# Reading a Nanobody Interface on a YqgE/AlgH Family Protein

## The surface and the loops that cover it

The target is a YqgE/AlgH family protein from a Verrucomicrobiota bacterium. The binder covers a largely greasy surface built from strands, with helix and loop residues around it and a few polar groups among them.

Target sequence: MSLLRSCSSPLALNEFNDLSLEEWQVAFNLTLVRLQGEEKFNVSGKLLLAHPSLKDPNFRRAILFISSHEENVGAFGVVINRPTHQKLADFVAEADLPGLAGVPVYEGGPVSSNELILMGFLGEGGGQPTRFQVPLSIPDAEEILREKRGFVRAFRGYAGWEAGQLEGELGQNAWLIREADAEFMGAEADPSLWLQFMKGQGPVYYLLALAPDDPSLN

The strands contribute V73, G74, A75 and F76, and also L116, I117 and L118. Helix residues L88 and I138 add more hydrophobic surface, while loop residues E115, P135, S137 and Y158 mix polar and nonpolar character. A binder here needs side chains that bury well against carbon-rich surface, and polar groups placed where the target can answer them.

The binder is a nanobody, a single antibody domain that reaches its target mainly through three loops, CDR1, CDR2 and CDR3. Residues are numbered sequentially along each chain.

Starting binder sequence: QVQLQESGGGLVQAGGSLRLSCAASGTPFSILIMGWYRQAPGKEREFVATILGNVPKKYADSVKGRFTISRDNAKNTVYLQMNSLKPEDTAVYYCAVSESSTFSYEDDYDYWGQGTQVTVSS

Predicted starting complex, target first:
Amino acid sequence: MSLLRSCSSPLALNEFNDLSLEEWQVAFNLTLVRLQGEEKFNVSGKLLLAHPSLKDPNFRRAILFISSHEENVGAFGVVINRPTHQKLADFVAEADLPGLAGVPVYEGGPVSSNELILMGFLGEGGGQPTRFQVPLSIPDAEEILREKRGFVRAFRGYAGWEAGQLEGELGQNAWLIREADAEFMGAEADPSLWLQFMKGQGPVYYLLALAPDDPSLN
Amino acid sequence: QVQLQESGGGLVQAGGSLRLSCAASGTPFSILIMGWYRQAPGKEREFVATILGNVPKKYADSVKGRFTISRDNAKNTVYLQMNSLKPEDTAVYYCAVSESSTFSYEDDYDYWGQGTQVTVSS
């Protein structure tokens, strides 16, 4: 709940059939080669995809959008691929929702899970989203929808990292880092989106992603 | 209407500590972007620290390692723990809240508190 690194372990590679630590590192390094090659990671505005070995129920097969990341200060993000299939009006009285009643609600993470956070998905000319804003105020959310500049989603709770925590998890290969791809950010985000990303990374990651969570299965 | 109530300022000797508090209320959504600014006499208001949810987002270079921003989710209250205080920390400290998010922490805050005086004697 409170500490992502305490509930996840890339070192749990033995939960996947027969892949060595080196094979996991090769797969992760292929992903890193597709990044800018920066020696330290600042992931503000990017996606973190849970490595297939991450078994923490809060984050297994999760895709997070990272709103803020400052080295040795902290990081803040939301899980984008866990829909509740409810609308904002199911949680907040309509009198407080000027034009937002139909906004879909997602599970955003374990911190403050009784709180609601709005996120904007904005595109040029109303096209596929290329900019993302979280958290988002009610007036700004209403304006996005009224002006048809994009769409809005709501999240219950969020993910938070203390100073050094996310950097440590990145060094332990807990997360794959991706640009916030407008093609995937514009689609209905659900649990299958994670597998689609893994398939797109190539056959090694796809194989890892298909491995069962129970190590007694093959 | 967001309402802000600051407290915790005062007089302290150099090397000492103070803890500022700011309670926020008046919205059905969480107030996730909160921060502290300060203004010394005759100077422009300057950024001190900001927090996103209960996660510190950024500190001014002049306070890193000495000041800690935190938030009590149960009380919707942001704190600034100020340690190893120096005479140059003397200022009126303001709590600030934004209803809108950007990736920039230096941008528009919608609501400001009245300020609390911190005086650090040498």

In the starting model, binder F29 in CDR1 sits among target L88, L116, L118 and I138. Its neighbor S30 hydrogen-bonds to E115, and L32 and I33 lie against P135, with L32 also touching I117. In CDR2, L52 meets F76 and P135, N54 hydrogen-bonds to Y158, V55 rests on G74, A75 and G160, and Y59 covers V73. In CDR3, E99 and S101 pair backbone to backbone with S137 and P135, S100 hydrogen-bonds to D140, and F103 packs against F65, S67 and F132.

Everything reported here, structures and outcomes alike, is computed; nothing has been measured at the bench. Each mutant is compared with the working design, the best version so far.

## Where CDR1 meets the CDR2 turn

The first mutant is L32K+G53Y, one mutation in each of two neighboring loops. It comes out far behind in the prediction, and the working design stays unchanged. Binder L32 lies on target I117 and P135, while G53 only grazes F76 and Y158. The mutant's placement is too uncertain to show what K32 and Y53 touch. A charged lysine probably suits the greasy ground under L32 poorly, but the pair cannot show which mutation does the damage.

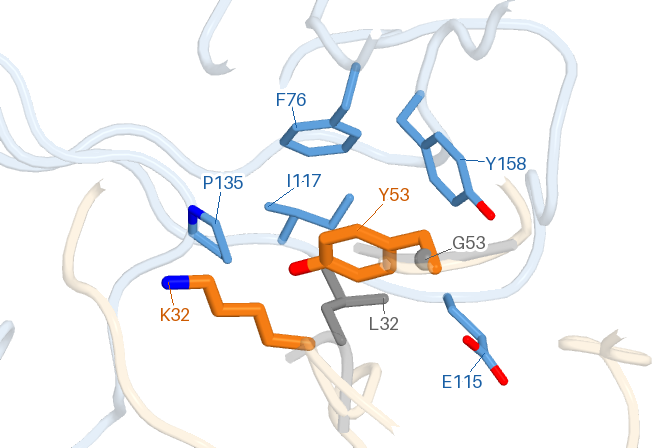
Close-up of L32K and G53Y near target F76, E115, I117, P135 and Y158, with old side chains gray, new ones orange and the target's residues blue. Here and below, any dashes link polar atoms that lie close in one sampled model; a bond that most other predictions lack is treated as absent in the text.

## The CDR3 backbone pairing

Next is S101R, in CDR3. The calculation strongly disfavors it, so serine remains. In the working design, the backbone of binder S101 pairs with the backbone of target P135. No reliable position emerges for R101. Arginine is much larger than serine and carries a charge, so crowding beside this close backbone pairing is a reasonable inference.

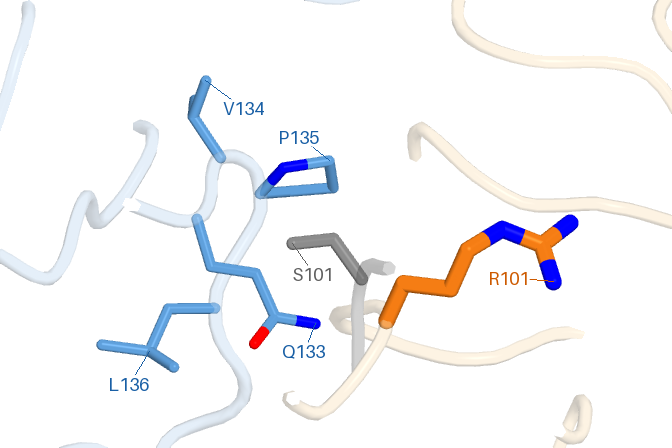
Close-up of S101R near target Q133, V134, P135 and L136.

## The CDR1 phenylalanine

F29D replaces an aromatic side chain in CDR1 with a small, negatively charged one. This mutant falls far behind in the prediction, and F29 is kept. The phenylalanine lies among target L88, L116, L118 and I138, all of them hydrophobic. Although the mutant's own pose cannot be trusted, the likely reason is simple: aspartate gives up the greasy contact and puts a charge where nothing nonpolar can reward it.

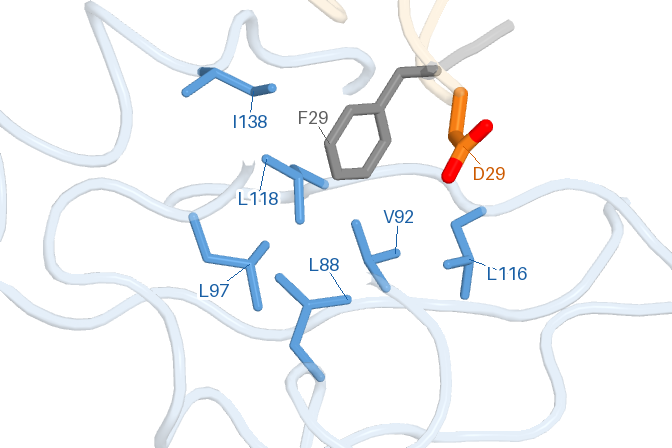
Close-up of F29D, the mutant laid onto the earlier design's pose, near target L88, V92, L97, L116, L118 and I138.

## Back to the CDR1 and CDR2 pair

L32G+G53L takes the side chain away from one position and adds one at the other. It is disfavored by a wide margin, and neither mutation is carried forward. Binder L32 starts on target I117 and P135, and G53 has only slight contact with F76 and Y158. The model does not settle on a dependable arrangement for the mutant. Losing the leucine side chain plausibly costs hydrophobic contact, though the added leucine at position 53 may matter as much.

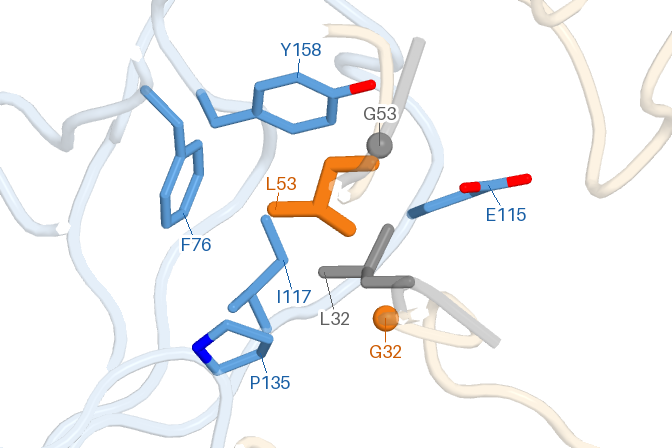
Close-up of G53L and L32G near target F76, E115, I117, P135 and Y158.

## The CDR2 turn

The mutant G53N+P56L changes two residues of CDR2 that both sit at the margin of the contact. It comes out far behind, leaving the working design as it is. G53 lightly meets target F76 and Y158, and P56 lightly meets V73 and G74. With no firm pose for the mutant, the new contacts are unknown. Both mutations alter residues with unusual backbone behavior, glycine being flexible and proline rigid, so a disturbed loop is one possible reason.

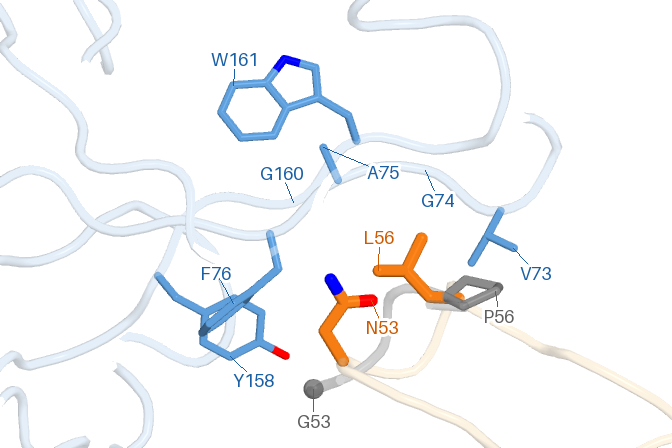
Close-up of P56L and G53N near target V73, G74, A75, F76, Y158, G160 and W161.

P56E then tests position 56 alone. The calculation disfavors this mutant strongly too, and the proline stays. Its contact with target V73 and G74 is slight, so there is little direct packing to lose. The mutant's geometry is again unreliable. The loss of proline's rigidity may contribute, and that would fit P56L as well, although leucine was tried only alongside G53N.

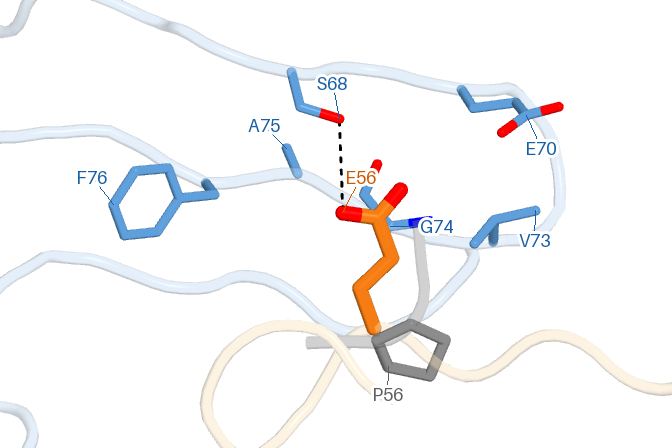
Close-up of P56E near target S68, E70, V73, G74, A75 and F76.

## The tip of CDR1

L32M exchanges one hydrophobic side chain for another, longer and more flexible. It comes out ahead in the prediction, a plain gain, and M32 joins the working design. Where L32 touches target I117 and P135, M32 keeps both and also reaches F76 and Y158. Elsewhere, binder F103 gives up its contact with F132. The wider hydrophobic reach of methionine probably outweighs that loss.

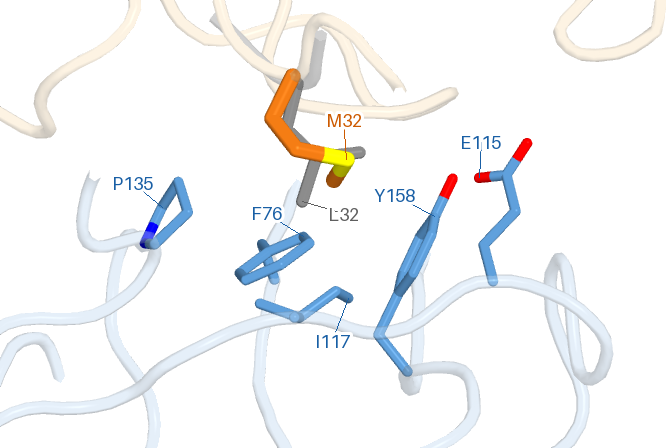
Close-up of L32M near target F76, E115, I117, P135 and Y158.

I31L, made beside the new methionine, swaps isoleucine for leucine, a side chain of the same size and similar greasiness. The mutant is nevertheless far behind in the prediction, and I31 remains. This binder residue has no steady contact with the target beforehand, and the mutant has no well-defined pose to compare. The contacts therefore leave the result unexplained.

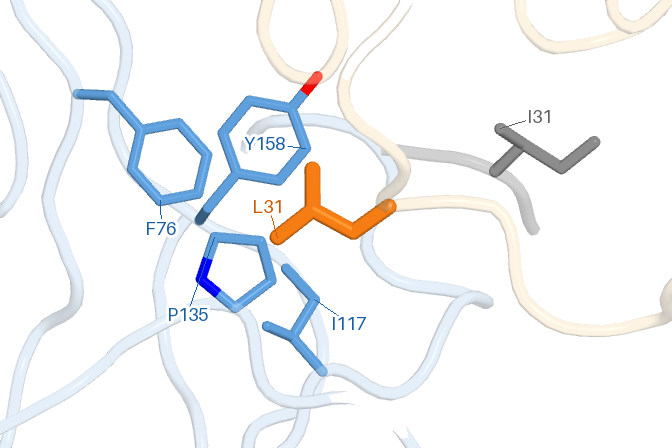
Close-up of I31L, the mutant laid onto the earlier design's pose, near target F76, I117, P135 and Y158.

## The far end of CDR2

K58N replaces a long, positively charged side chain with a shorter, neutral one. It is heavily disfavored by the calculation, so the lysine is retained. K58 only brushes target V73 in the working design, and the position of N58 is not resolved with confidence. The mutation removes a positive charge, but the recorded contacts show no partner for it, so the size of the penalty has no clear explanation.

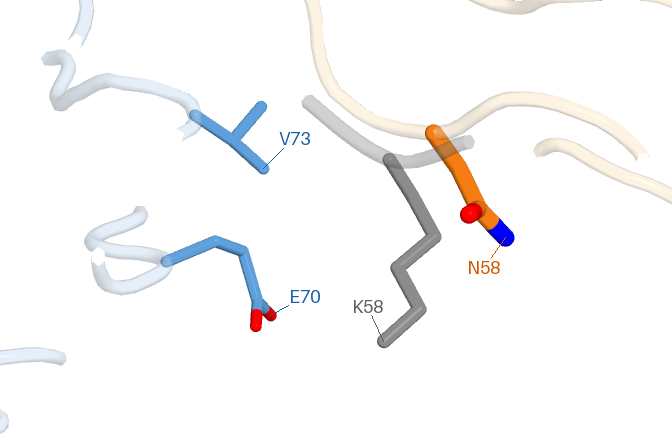
Close-up of K58N near target E70 and V73.

Y59K+Y105S pairs a CDR2 mutation with one in CDR3. The mutant drops far behind the working design, which keeps both tyrosines. Here the contacts can be compared: binder Y59 packs against target V73, whereas K59 has no lasting contact. Position 105 has none before or after. F29 gains contact with L118, but this does not rescue the mutant. Trading an aromatic ring for a charged chain next to valine is a plausible cost, yet the share due to Y105S is unknown.

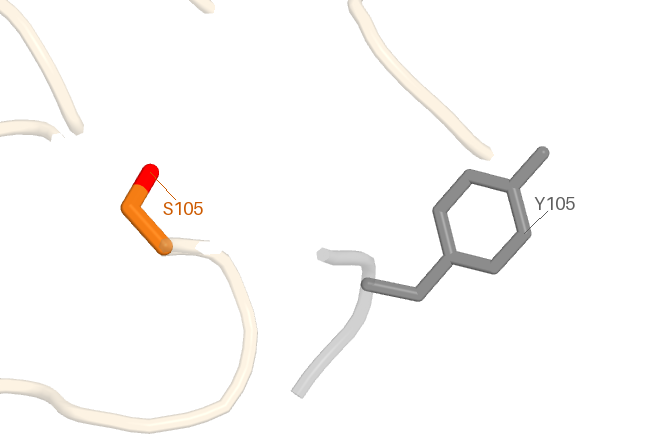
Close-up of Y105S, the old binder laid onto the new pose, with no target residue close enough to be drawn.

## The polar edge of CDR1

S30H puts a larger, ring-bearing side chain in place of a small polar one. It comes out far behind in the prediction, and S30 is kept. In the working design, this serine hydrogen-bonds to target E115. What H30 does instead cannot be read from so uncertain a model. Histidine can also form hydrogen bonds, so its extra bulk at this site is the more likely difficulty.

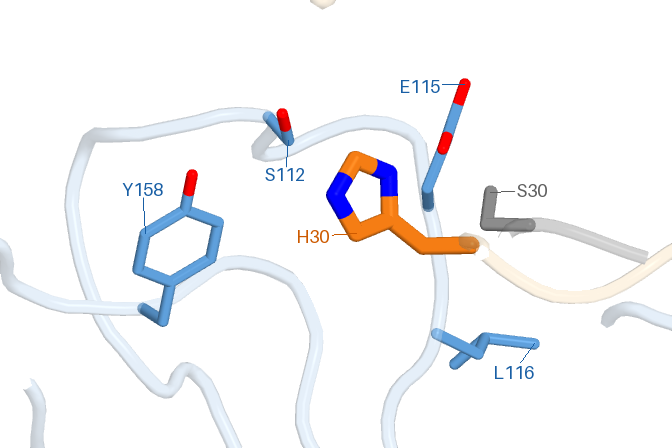
Close-up of S30H near target S112, E115, L116 and Y158.

## Position 53 by itself

G53N now appears without any partner mutation. It too is disfavored by a large margin, and glycine stays. G53 makes only slight contact with target Y158, and the mutant lacks a dependable pose. Because this loss occurs without a change at P56, it shows that asparagine here is enough to hurt the prediction. The added side chain, or the loss of glycine's flexibility, may be to blame.

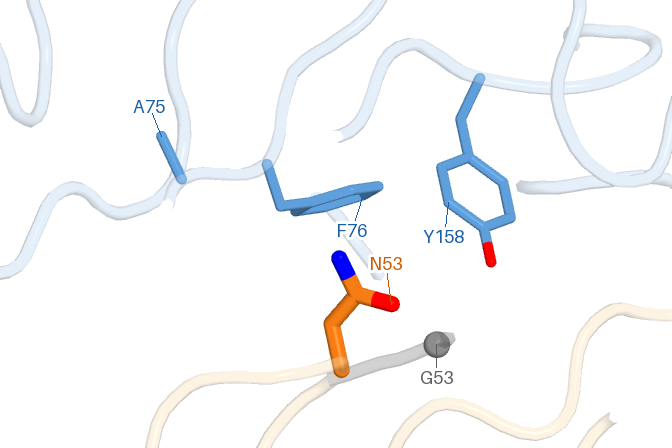
Close-up of G53N near target A75, F76 and Y158.

## The CDR2 residue facing F76

L52I keeps a hydrophobic side chain of equal size but moves its branch closer to the backbone. The calculation favors this mutant plainly, and I52 enters the working design beside M32. The old leucine packs against target F76 and P135; the isoleucine keeps F76 and releases P135. At the same time, binder F29 gains L118 and K57 gains S68. These gains elsewhere may compensate for the lost proline contact.

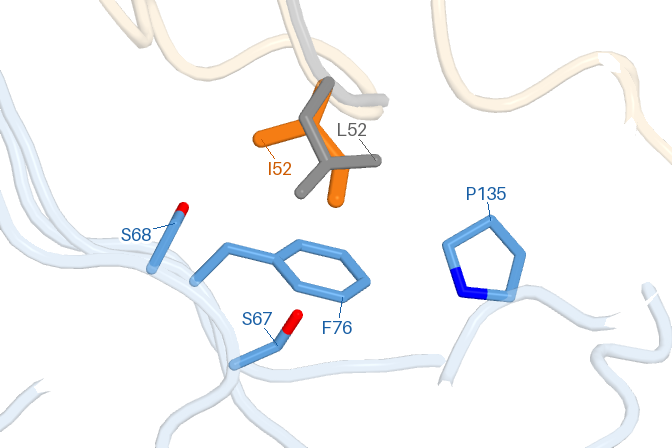
Close-up of L52I near target S67, S68, F76 and P135.

## Position 31 in the new setting

I31L returns, this time with I52 in place. The result is again far behind, and I31 stays. Neither residue has steady contact with the target, but the surroundings shift. I52 gains P135 and V55 gains F76, while F29 loses L88 and L118, and S100 loses its side-chain hydrogen bond to the backbone of S137. The weakened contacts of F29 and S100 offer a likely, indirect reason for the poor prediction.

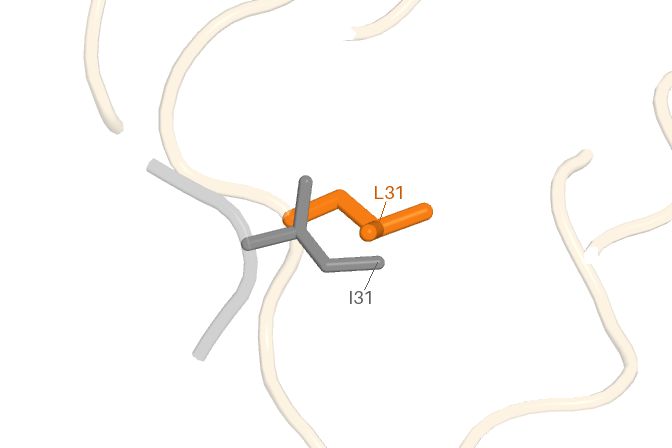
Close-up of I31L, with no target residue close enough to be drawn.

## The CDR2 turn once more

G53V places a compact, branched hydrophobic side chain at the glycine position. It lands far behind in the prediction, so G53 is unchanged. The glycine's contact with target Y158 is slight, and V53 cannot be placed with confidence. Valine is nonpolar where asparagine is polar, yet both fail to improve on glycine, which suggests that having a side chain here matters more than its polarity.

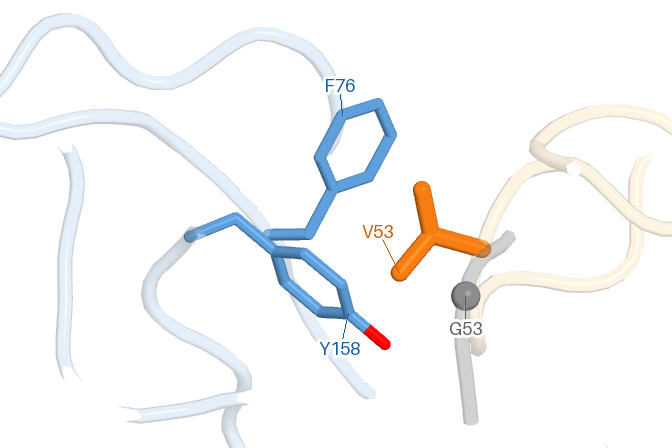
Close-up of G53V near target F76 and Y158.

K58F substitutes a large aromatic ring for the lysine. The mutant is strongly disfavored, and K58 is retained. As before, the lysine just touches target V73, and the replacement has no trustworthy pose. Asparagine and phenylalanine differ greatly in size and polarity but both remove the positive charge. That charge may be useful, though no recorded contact demonstrates it.

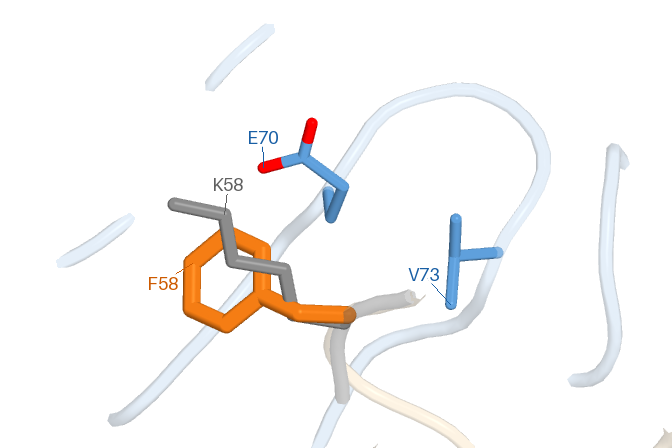
Close-up of K58F, the mutant laid onto the earlier design's pose, near target E70 and V73.

N54D+Y105D adds a negative charge at each of two positions, one in CDR2 and one in CDR3. It comes out ahead in the prediction, a plain gain, and both mutations are carried forward. D54 preserves what N54 has: a hydrogen bond from its backbone to target Y158, and a further hydrogen bond to the same residue. Position 105 has no steady target contact before or after. The contacts do not explain the improvement, and neither mutation can claim it alone.

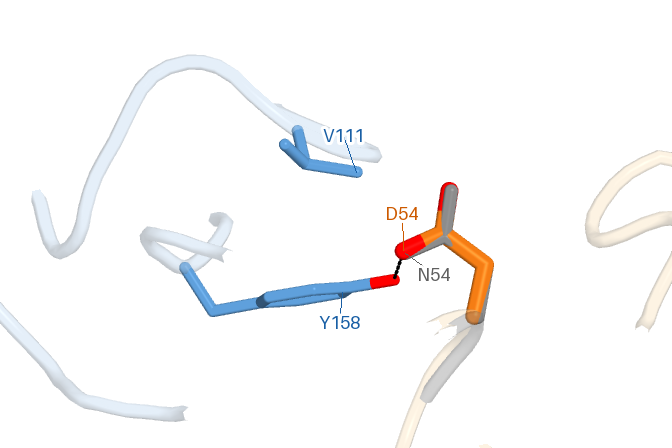
Close-up of N54D near target V111 and Y158.

## The finished interface

The last mutant is the overall best. It carries L32M, L52I, N54D and Y105D, and comes out far ahead of the starting design in the prediction, with a confident modelled interface.

Final binder sequence: QVQLQESGGGLVQAGGSLRLSCAASGTPFSIMIMGWYRQAPGKEREFVATIIGDVPKKYADSVKGRFTISRDNAKNTVYLQMNSLKPEDTAVYYCAVSESSTFSDEDDYDYWGQGTQVTVSS

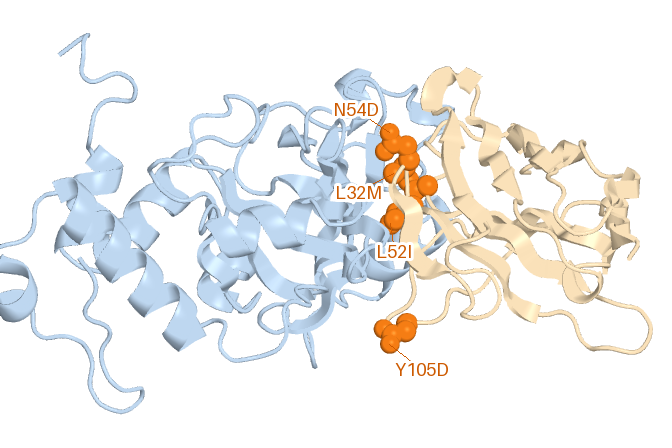
The whole final complex, with the target pale blue, the binder pale orange and the side chains that differ from the start shown as orange spheres.

## What this target wants from a binder

The predictions favor a hydrophobic core shared between CDR1 and CDR2. At position 29, a large aromatic side chain suits the pocket formed by target L88, V92, L97, L116, L118 and I138; aspartate is a poor choice. At position 32, methionine is preferred over leucine and spans F76, I117, P135 and Y158. Lysine and glycine fare badly there, but only in combination with changes at G53. At position 52, isoleucine against F76 is preferred to leucine.

Around this core, polar groups need suitable partners. S30 meets E115, and histidine does not replace it well. D54 keeps the hydrogen bonding to Y158, although its separate benefit from Y105D is unresolved. In CDR3, a small serine at 101 accompanies backbone pairing with P135, while arginine is disfavored. S100 hydrogen-bonds to S137 and D140, and F103 supplies aromatic packing on L122, R131, F132 and Q133.

Light contact does not mean freedom to mutate. The predictions favor leaving G53 without a side chain, keeping P56, and retaining K58. I31 also resists change to leucine despite having no steady target contact. Y59 covers V73 and is best kept, with the caution that its lysine replacement was tested only together with Y105S. For this target, the modelled preference is to refine the hydrophobic contacts gently while protecting the loop positions that support them.